Biochemist: What surface does this nanobody cover on its target, the ribonuclease P protein component from Muribaculaceae? Here are the sequences, each numbered sequentially.

Target: MDYKLSKDEKLTSRTAIERLFDEGKSIMAFPLRAAYRLRPCGEHPVQFLISIPKKRIRKAVGRVTLRRRTREAYRLARRELLLPALEQHGIGVDIAFVYLDSTPVPYSVISEKMNHLLTRIAQEAAEQQLPDNKEESK

Starting nanobody: QVQLQESGGGLVQAGGSLRLSCKASGISFSRYLVTWYRQAPGKERELVALIDDDGLRYTVDSVKGRFTISRDNVQNTVYLEMNNLKPEDTAVYYCNAMELRTGEEYWGQGTQVTVSS

Backbone model:
Amino acid sequence: MDYKLSKDEKLTSRTAIERLFDEGKSIMAFPLRAAYRLRPCGEHPVQFLISIPKKRIRKAVGRVTLRRRTREAYRLARRELLLPALEQHGIGVDIAFVYLDSTPVPYSVISEKMNHLLTRIAQEAAEQQLPDNKEESK
Amino acid sequence: QVQLQESGGGLVQAGGSLRLSCKASGISFSRYLVTWYRQAPGKERELVALIDDDGLRYTVDSVKGRFTISRDNVQNTVYLEMNNLKPEDTAVYYCNAMELRTGEEYWGQGTQVTVSS
Repeated sequence: MDYKLSKDEKLTSRTAIERLFDEGKSIMAFPLRAAYRLRPCGEHPVQFLISIPKKRIRKAVGRVTLRRRTREAYRLARRELLLPALEQHGIGVDIAFVYLDSTPVPYSVISEKMNHLLTRIAQEAAEQQLPDNKEESK
Repeated sequence: QVQLQESGGGLVQAGGSLRLSCKASGISFSRYLVTWYRQAPGKERELVALIDDDGLRYTVDSVKGRFTISRDNVQNTVYLEMNNLKPEDTAVYYCNAMELRTGEEYWGQGTQVTVSS
């Protein structure tokens, strides 16, 4: 099973990011918050970003560490907890993970909370079924 | 001229209740993560509770079950309902607003809460 993340999985479109924060749904598993927006499946089922706000984590080394922990937790969990539901239903998702605490937490906490977030997003994707008489997802 | 104005602090006996308010002008709280912090004498400022722009809430374990954060978008005000107050809750309480997409951030001036035994 290939857990590698490609560069194309990073959410970079300014318009998509704006829609995500304006129209997306949210789940909180403190210290993480996920904003997500379901969309038609594109070339990549998931595009995501990670935000470690400077105003919450002041030292750059702390932000780098938390970003790497959060990315790694996502990388390991997504193949089993998120992608099957998306592929099964032909759905894609844009996700923003935002760190809300003012102090860093260990990887084990980030991993636990990431698993919760991805499980909840997968459940929402599976439950969001369009009728077979066929409104297209857009 | 963004301003956050805290109010509702004061002196209260242990076991009592207070409701803090944070009213914003110049921004709409419906678009912000709003956080209450507190700072006791001789201690570092600590996060107490937060409410995001979708109304999702978190309260730290030390005050869970006693403090409740809420938002009224019509009045552009966030509340911290504090029940069963203890002397260790004595602090200056600060309101903070952060826009999650941009990181834009504002602070209030603080309101004193004093809990006597």

Structural biologist: It lies across the target's strand residues S26, M28 and R33, reaching F21 on a helix and F30, P53, K55, R56 and L100 in loops. All structures and outcomes here are computed predictions, not measurements.

Biochemist: The binder's M98, in CDR3, rests against target P53 and R56. Would you expect M98->R to destabilise the complex?

Structural biologist: Yes, it is likely much less stable, and no reliable pose emerges. A positive charge may sit badly near the target's K55 and R56.

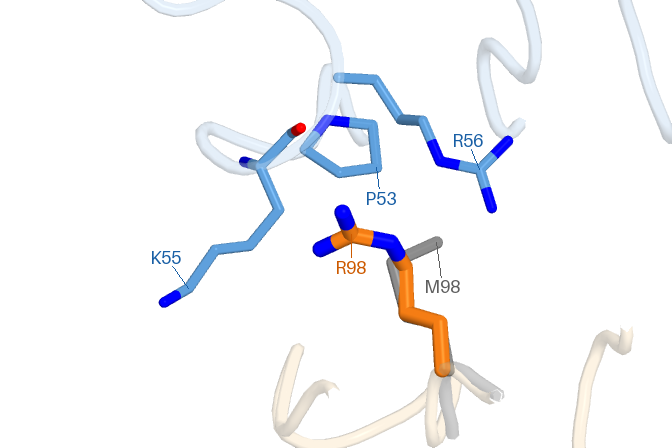
M98->R overlaid on the parent's pose near target P53, K55 and R56, with the old side chain gray, the new one orange and target residues blue. Only one of the repeated predictions is pictured each time, with dashes for its possible hydrogen bonds; only those that persist from model to model count as bonds in the text.

Biochemist: Binder L33, in CDR1, grazes target R56 and L100. Is L33->Y positive, negative or null for affinity?

Structural biologist: Strongly negative, most likely. The model cannot place this binder confidently; perhaps the ring needs more room than there is.

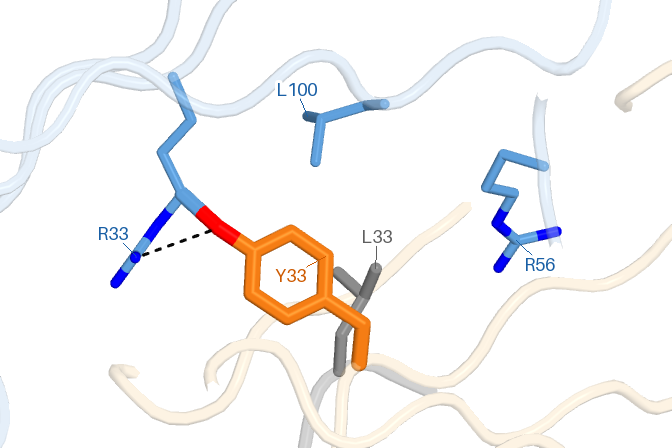
L33->Y with target R33, R56 and L100.

Biochemist: Binder L50, in CDR2, contacts target M28, F30 and L100. Does L50->Y tighten or loosen binding?

Structural biologist: It is predicted to loosen it greatly, leaving the pose uncertain. Tyrosine probably crowds this hydrophobic patch.

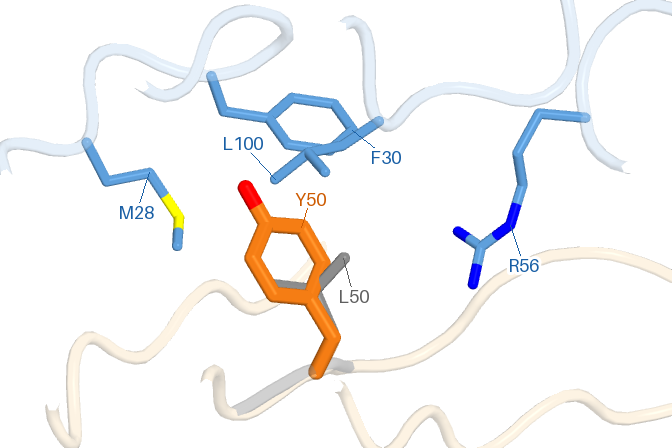
L50->Y overlaid on the parent's pose, with target M28, F30, R56 and L100.

Biochemist: Binder Y58, also in CDR2, leans on target F30. Tell me plainly whether Y58->V helps or harms.

Structural biologist: It harms predicted binding badly, and no dependable pose remains. Valine presumably cannot replace tyrosine's broad contact with the target's ring.

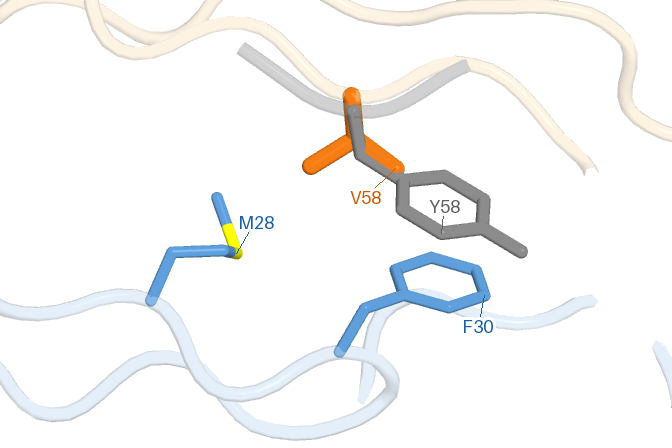
Y58->V with target M28 and F30.

Biochemist: Back to binder M98, against target P53 and R56. If M98->Q were the only difference from the parent, would binding stay the same?

Structural biologist: No, it is expected to fall sharply, again without a trustworthy pose. Glutamine is neutral, so charge alone cannot explain both results here. Methionine's nonpolar character may be what counts.

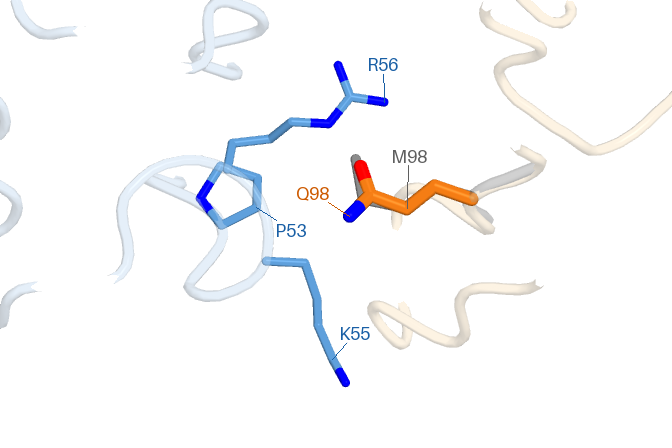
M98->Q overlaid on the parent's pose, with target P53, K55 and R56.

Biochemist: Would Y58->F, at the binder's contact with target F30, be worth keeping?

Structural biologist: No, predicted binding declines steeply and the placement is unreliable. A ring alone is evidently insufficient. The hydroxyl may matter, though the parent's contacts don't show why.

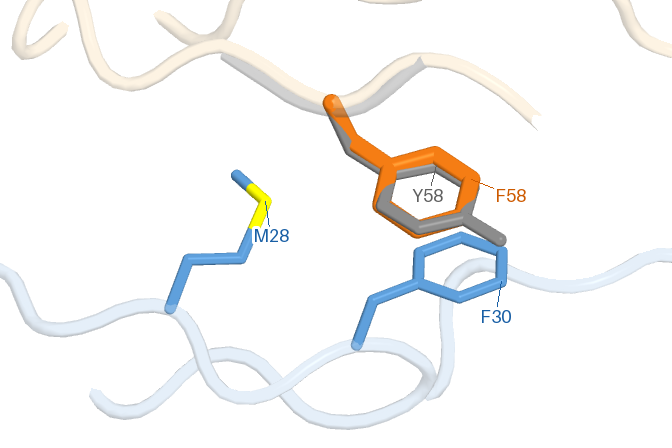
Y58->F overlaid on the parent's pose, with target M28 and F30.

Biochemist: Binder D52, in CDR2, touches target M28 and forms a salt bridge with target R33. Would D52->E destabilise the complex?

Structural biologist: Yes, probably severely; the model settles on no convincing pose. The charge is unchanged, so the extra methylene may push the carboxylate out of position.

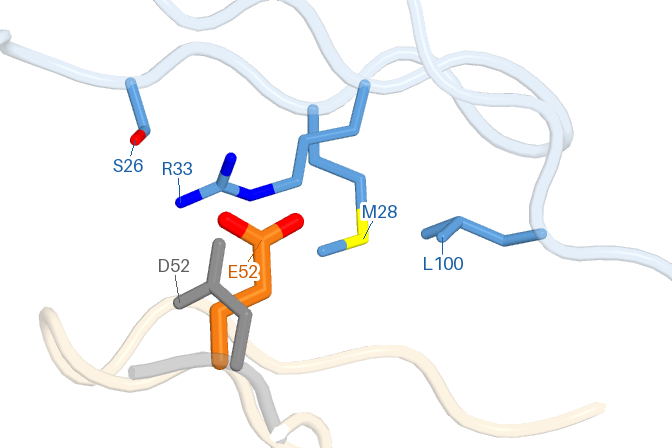
D52->E overlaid on the parent's pose, with target S26, M28, R33 and L100.

Biochemist: Take binder L50 again, against target M28, F30 and L100. How would you rate L50->T for affinity?

Structural biologist: Positive, most likely, and this design becomes the parent. Threonine retains only the F30 contact. A smaller residue may let the surfaces settle together, which would also fit the tyrosine result.

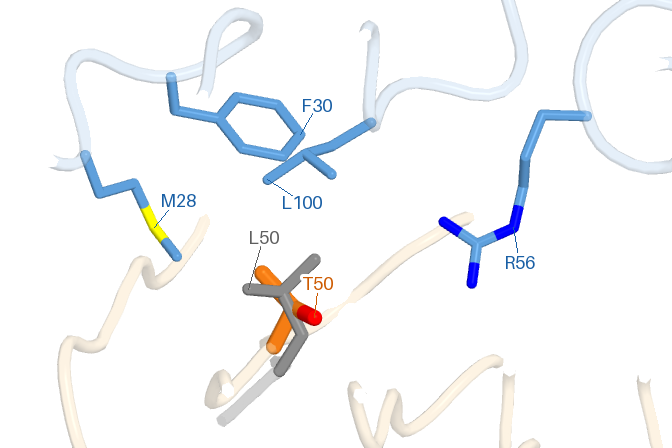
L50->T with target M28, F30, R56 and L100.

Biochemist: Binder L33 now brushes target M28, R56 and L100. With L33->V, is binding tighter or looser?

Structural biologist: Much looser, by the look of the prediction. Valine sits against the target's L100, and the binder's own L100 gains contact with target V98, so the contacts don't explain the drop.

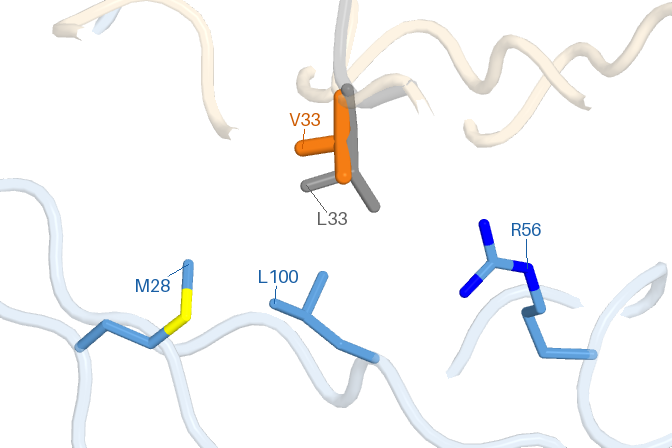
L33->V with target M28, R56 and L100.

Biochemist: Binder L56, in CDR2, lies along target S26, I27 and M28. Does L56->S help or harm?

Structural biologist: It harms, according to the model. Serine only skims S26 and M28, and in this parent nothing seems to compensate for the lost packing.

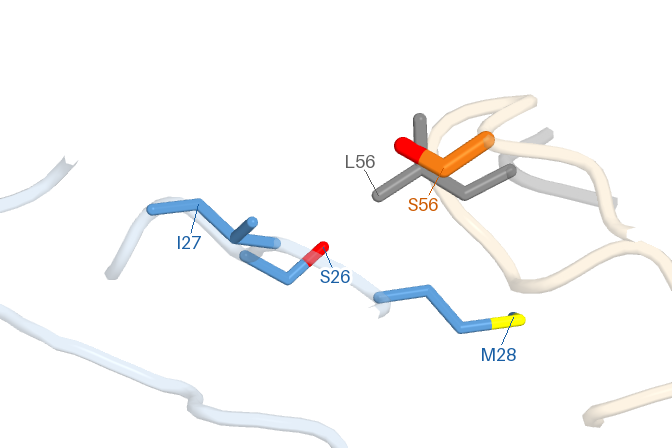
L56->S with target S26, I27 and M28.

Biochemist: Binder G103, in CDR3, scarcely reaches target K55. With G103->L alone, would binding remain the same?

Structural biologist: No, it is predicted to increase greatly, making this the new parent. Leucine nestles against target S51 and P53, probably burying surface that glycine left uncovered.

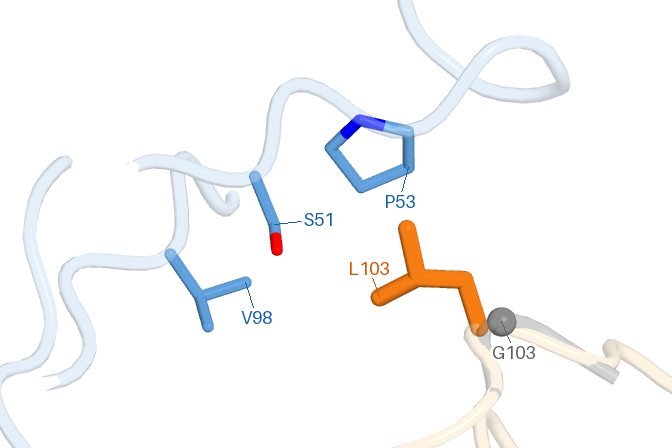
G103->L with target S51, P53 and V98.

Biochemist: Binder Y58 still rests on target F30. Would Y58->N be worth adopting?

Structural biologist: No, computed binding declines a great deal. Asparagine still meets F30, but likely covers less of it. A salt bridge between binder R31 and target D22 also disappears.

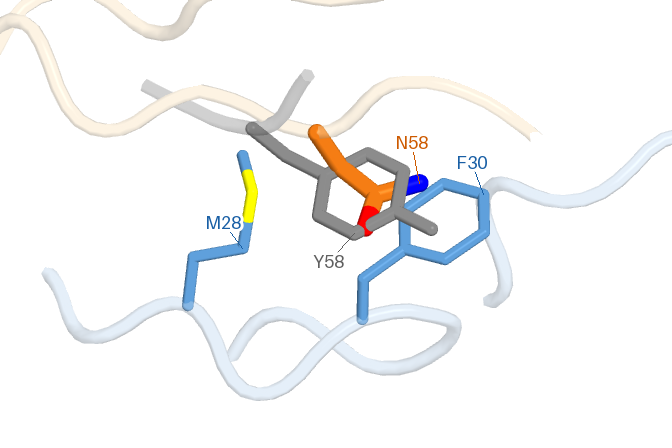
Y58->N with target M28 and F30.

Biochemist: Binder R101, in CDR3, lies against target I17 and F21. Should R101->Y destabilise the complex?

Structural biologist: Yes, it likely does. Tyrosine keeps both contacts and adds target E18, but more contact need not be better. Arginine's flexibility, or its charge near that glutamate, may suit the helix.

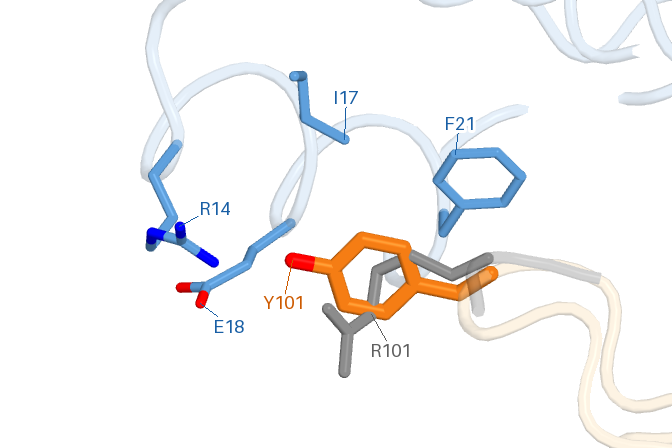
R101->Y with target R14, I17, E18 and F21.

Biochemist: And R101->F, at that same contact with target I17 and F21: positive, negative or null?

Structural biologist: Strongly negative, most likely. Phenylalanine reaches the same residues as tyrosine, while binder R31 loses its salt bridge to target D22. A wholly nonpolar ring may suit E18 even less.

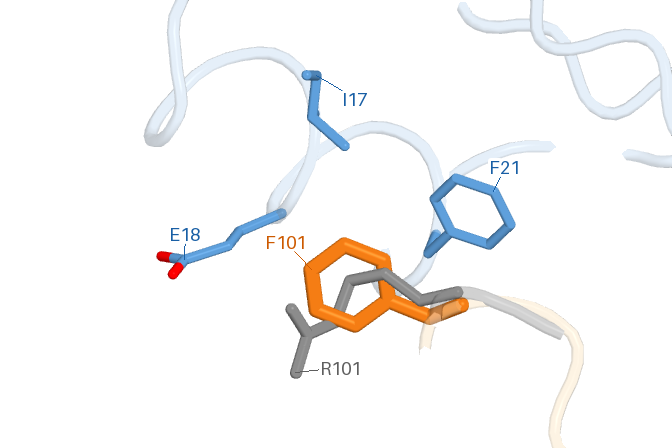
R101->F with target I17, E18 and F21.

Biochemist: In the current parent, binder L56 still contacts target S26, I27 and M28. Does L56->S tighten or loosen binding here?

Structural biologist: It tightens it in the model, and becomes part of the parent. Serine just brushes M28, while binder L103 gains target V98. Binder D54 loses its hydrogen bond to target S26, and binder M98 leaves target P53 and R56. The earlier parent differed only in lacking L103, so trimming position 56 may permit a shift that pays only with that leucine present.

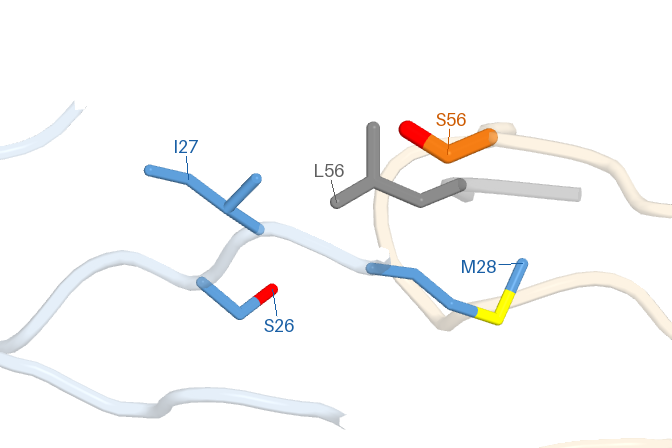
L56->S with target S26, I27 and M28.

Biochemist: Binder Y58 remains against target F30. Plainly, does Y58->N help or harm this parent?

Structural biologist: It harms predicted binding, though less than before. The F30 contact survives, but asparagine again seems a poor substitute for tyrosine.

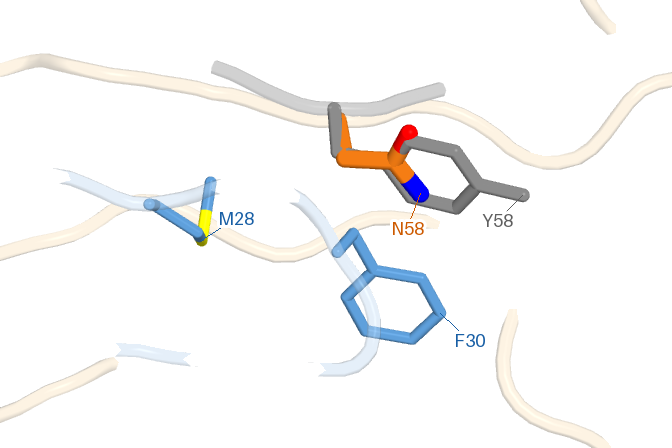
Y58->N with target M28 and F30.

Biochemist: Binder T50 now touches target M28 and F30. If T50->L were the only change, would binding hold steady?

Structural biologist: No, it is expected to decrease. Leucine regains target L100, yet the result again suggests that a compact residue fits better.

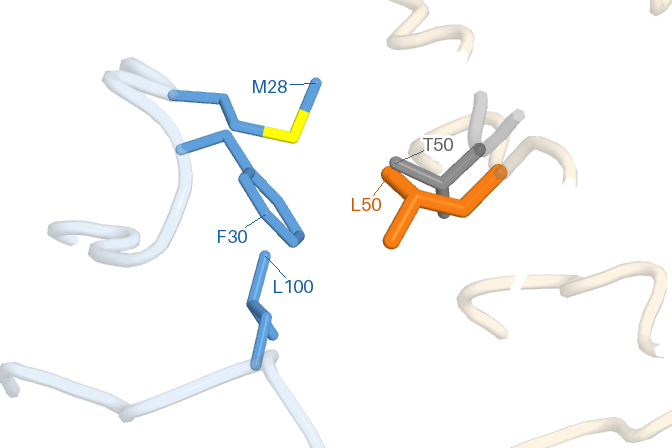
T50->L with target M28, F30 and L100.

Biochemist: Binder L33 now sits against target L100. Would L33->V be worth keeping?

Structural biologist: Not especially; predicted binding barely changes, so the parent stays. Valine gives up that contact and only grazes target R33. The contacts don't explain why a change so costly earlier is tolerated now.

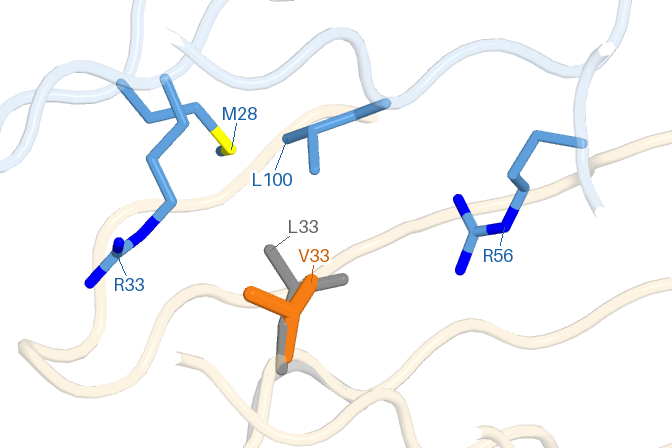
L33->V with target M28, R33, R56 and L100.

Biochemist: Which design comes out best overall?

Structural biologist: The one carrying L50->T, G103->L and L56->S. It is predicted to bind far better than the start, with a confidently modelled interface.

Its sequence: QVQLQESGGGLVQAGGSLRLSCKASGISFSRYLVTWYRQAPGKERELVATIDDDGSRYTVDSVKGRFTISRDNVQNTVYLEMNNLKPEDTAVYYCNAMELRTLEEYWGQGTQVTVSS

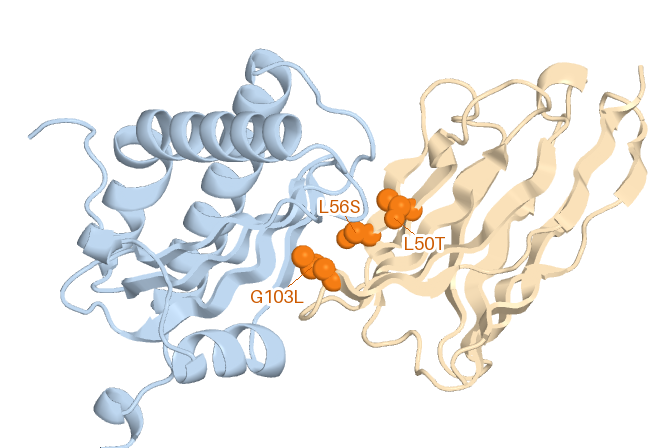
The whole final complex, with the target pale blue, the binder pale orange and side chains differing from the start as orange spheres.

Biochemist: So what does this target want from a binder?

Structural biologist: The predictions favor acidic side chains facing its basic ones. Binder D52 and D53 pair with target R33, and binder E104 and E105 with target K55 and R56, respectively. Of these, only D52 is probed, and aspartate beats glutamate. Binder Y37 and N96 add hydrogen bonds to target S102 and R56.

Around target F30, they favor tyrosine at binder position 58 and a compact threonine at 50, alongside framework L47. Leucine at binder 103 covers target P53 and V98, and serine at 56 is preferred only once that leucine is present. Arginine suits binder 101, against target F21.

They argue against aromatic rings at binder 33, 50 and 101, and against arginine or glutamine replacing binder M98, at least in the parents examined. Valine at binder 33 is neutral at best. Extra contacts alone are no reason to adopt a change, and its predicted effect can reverse in a different parent.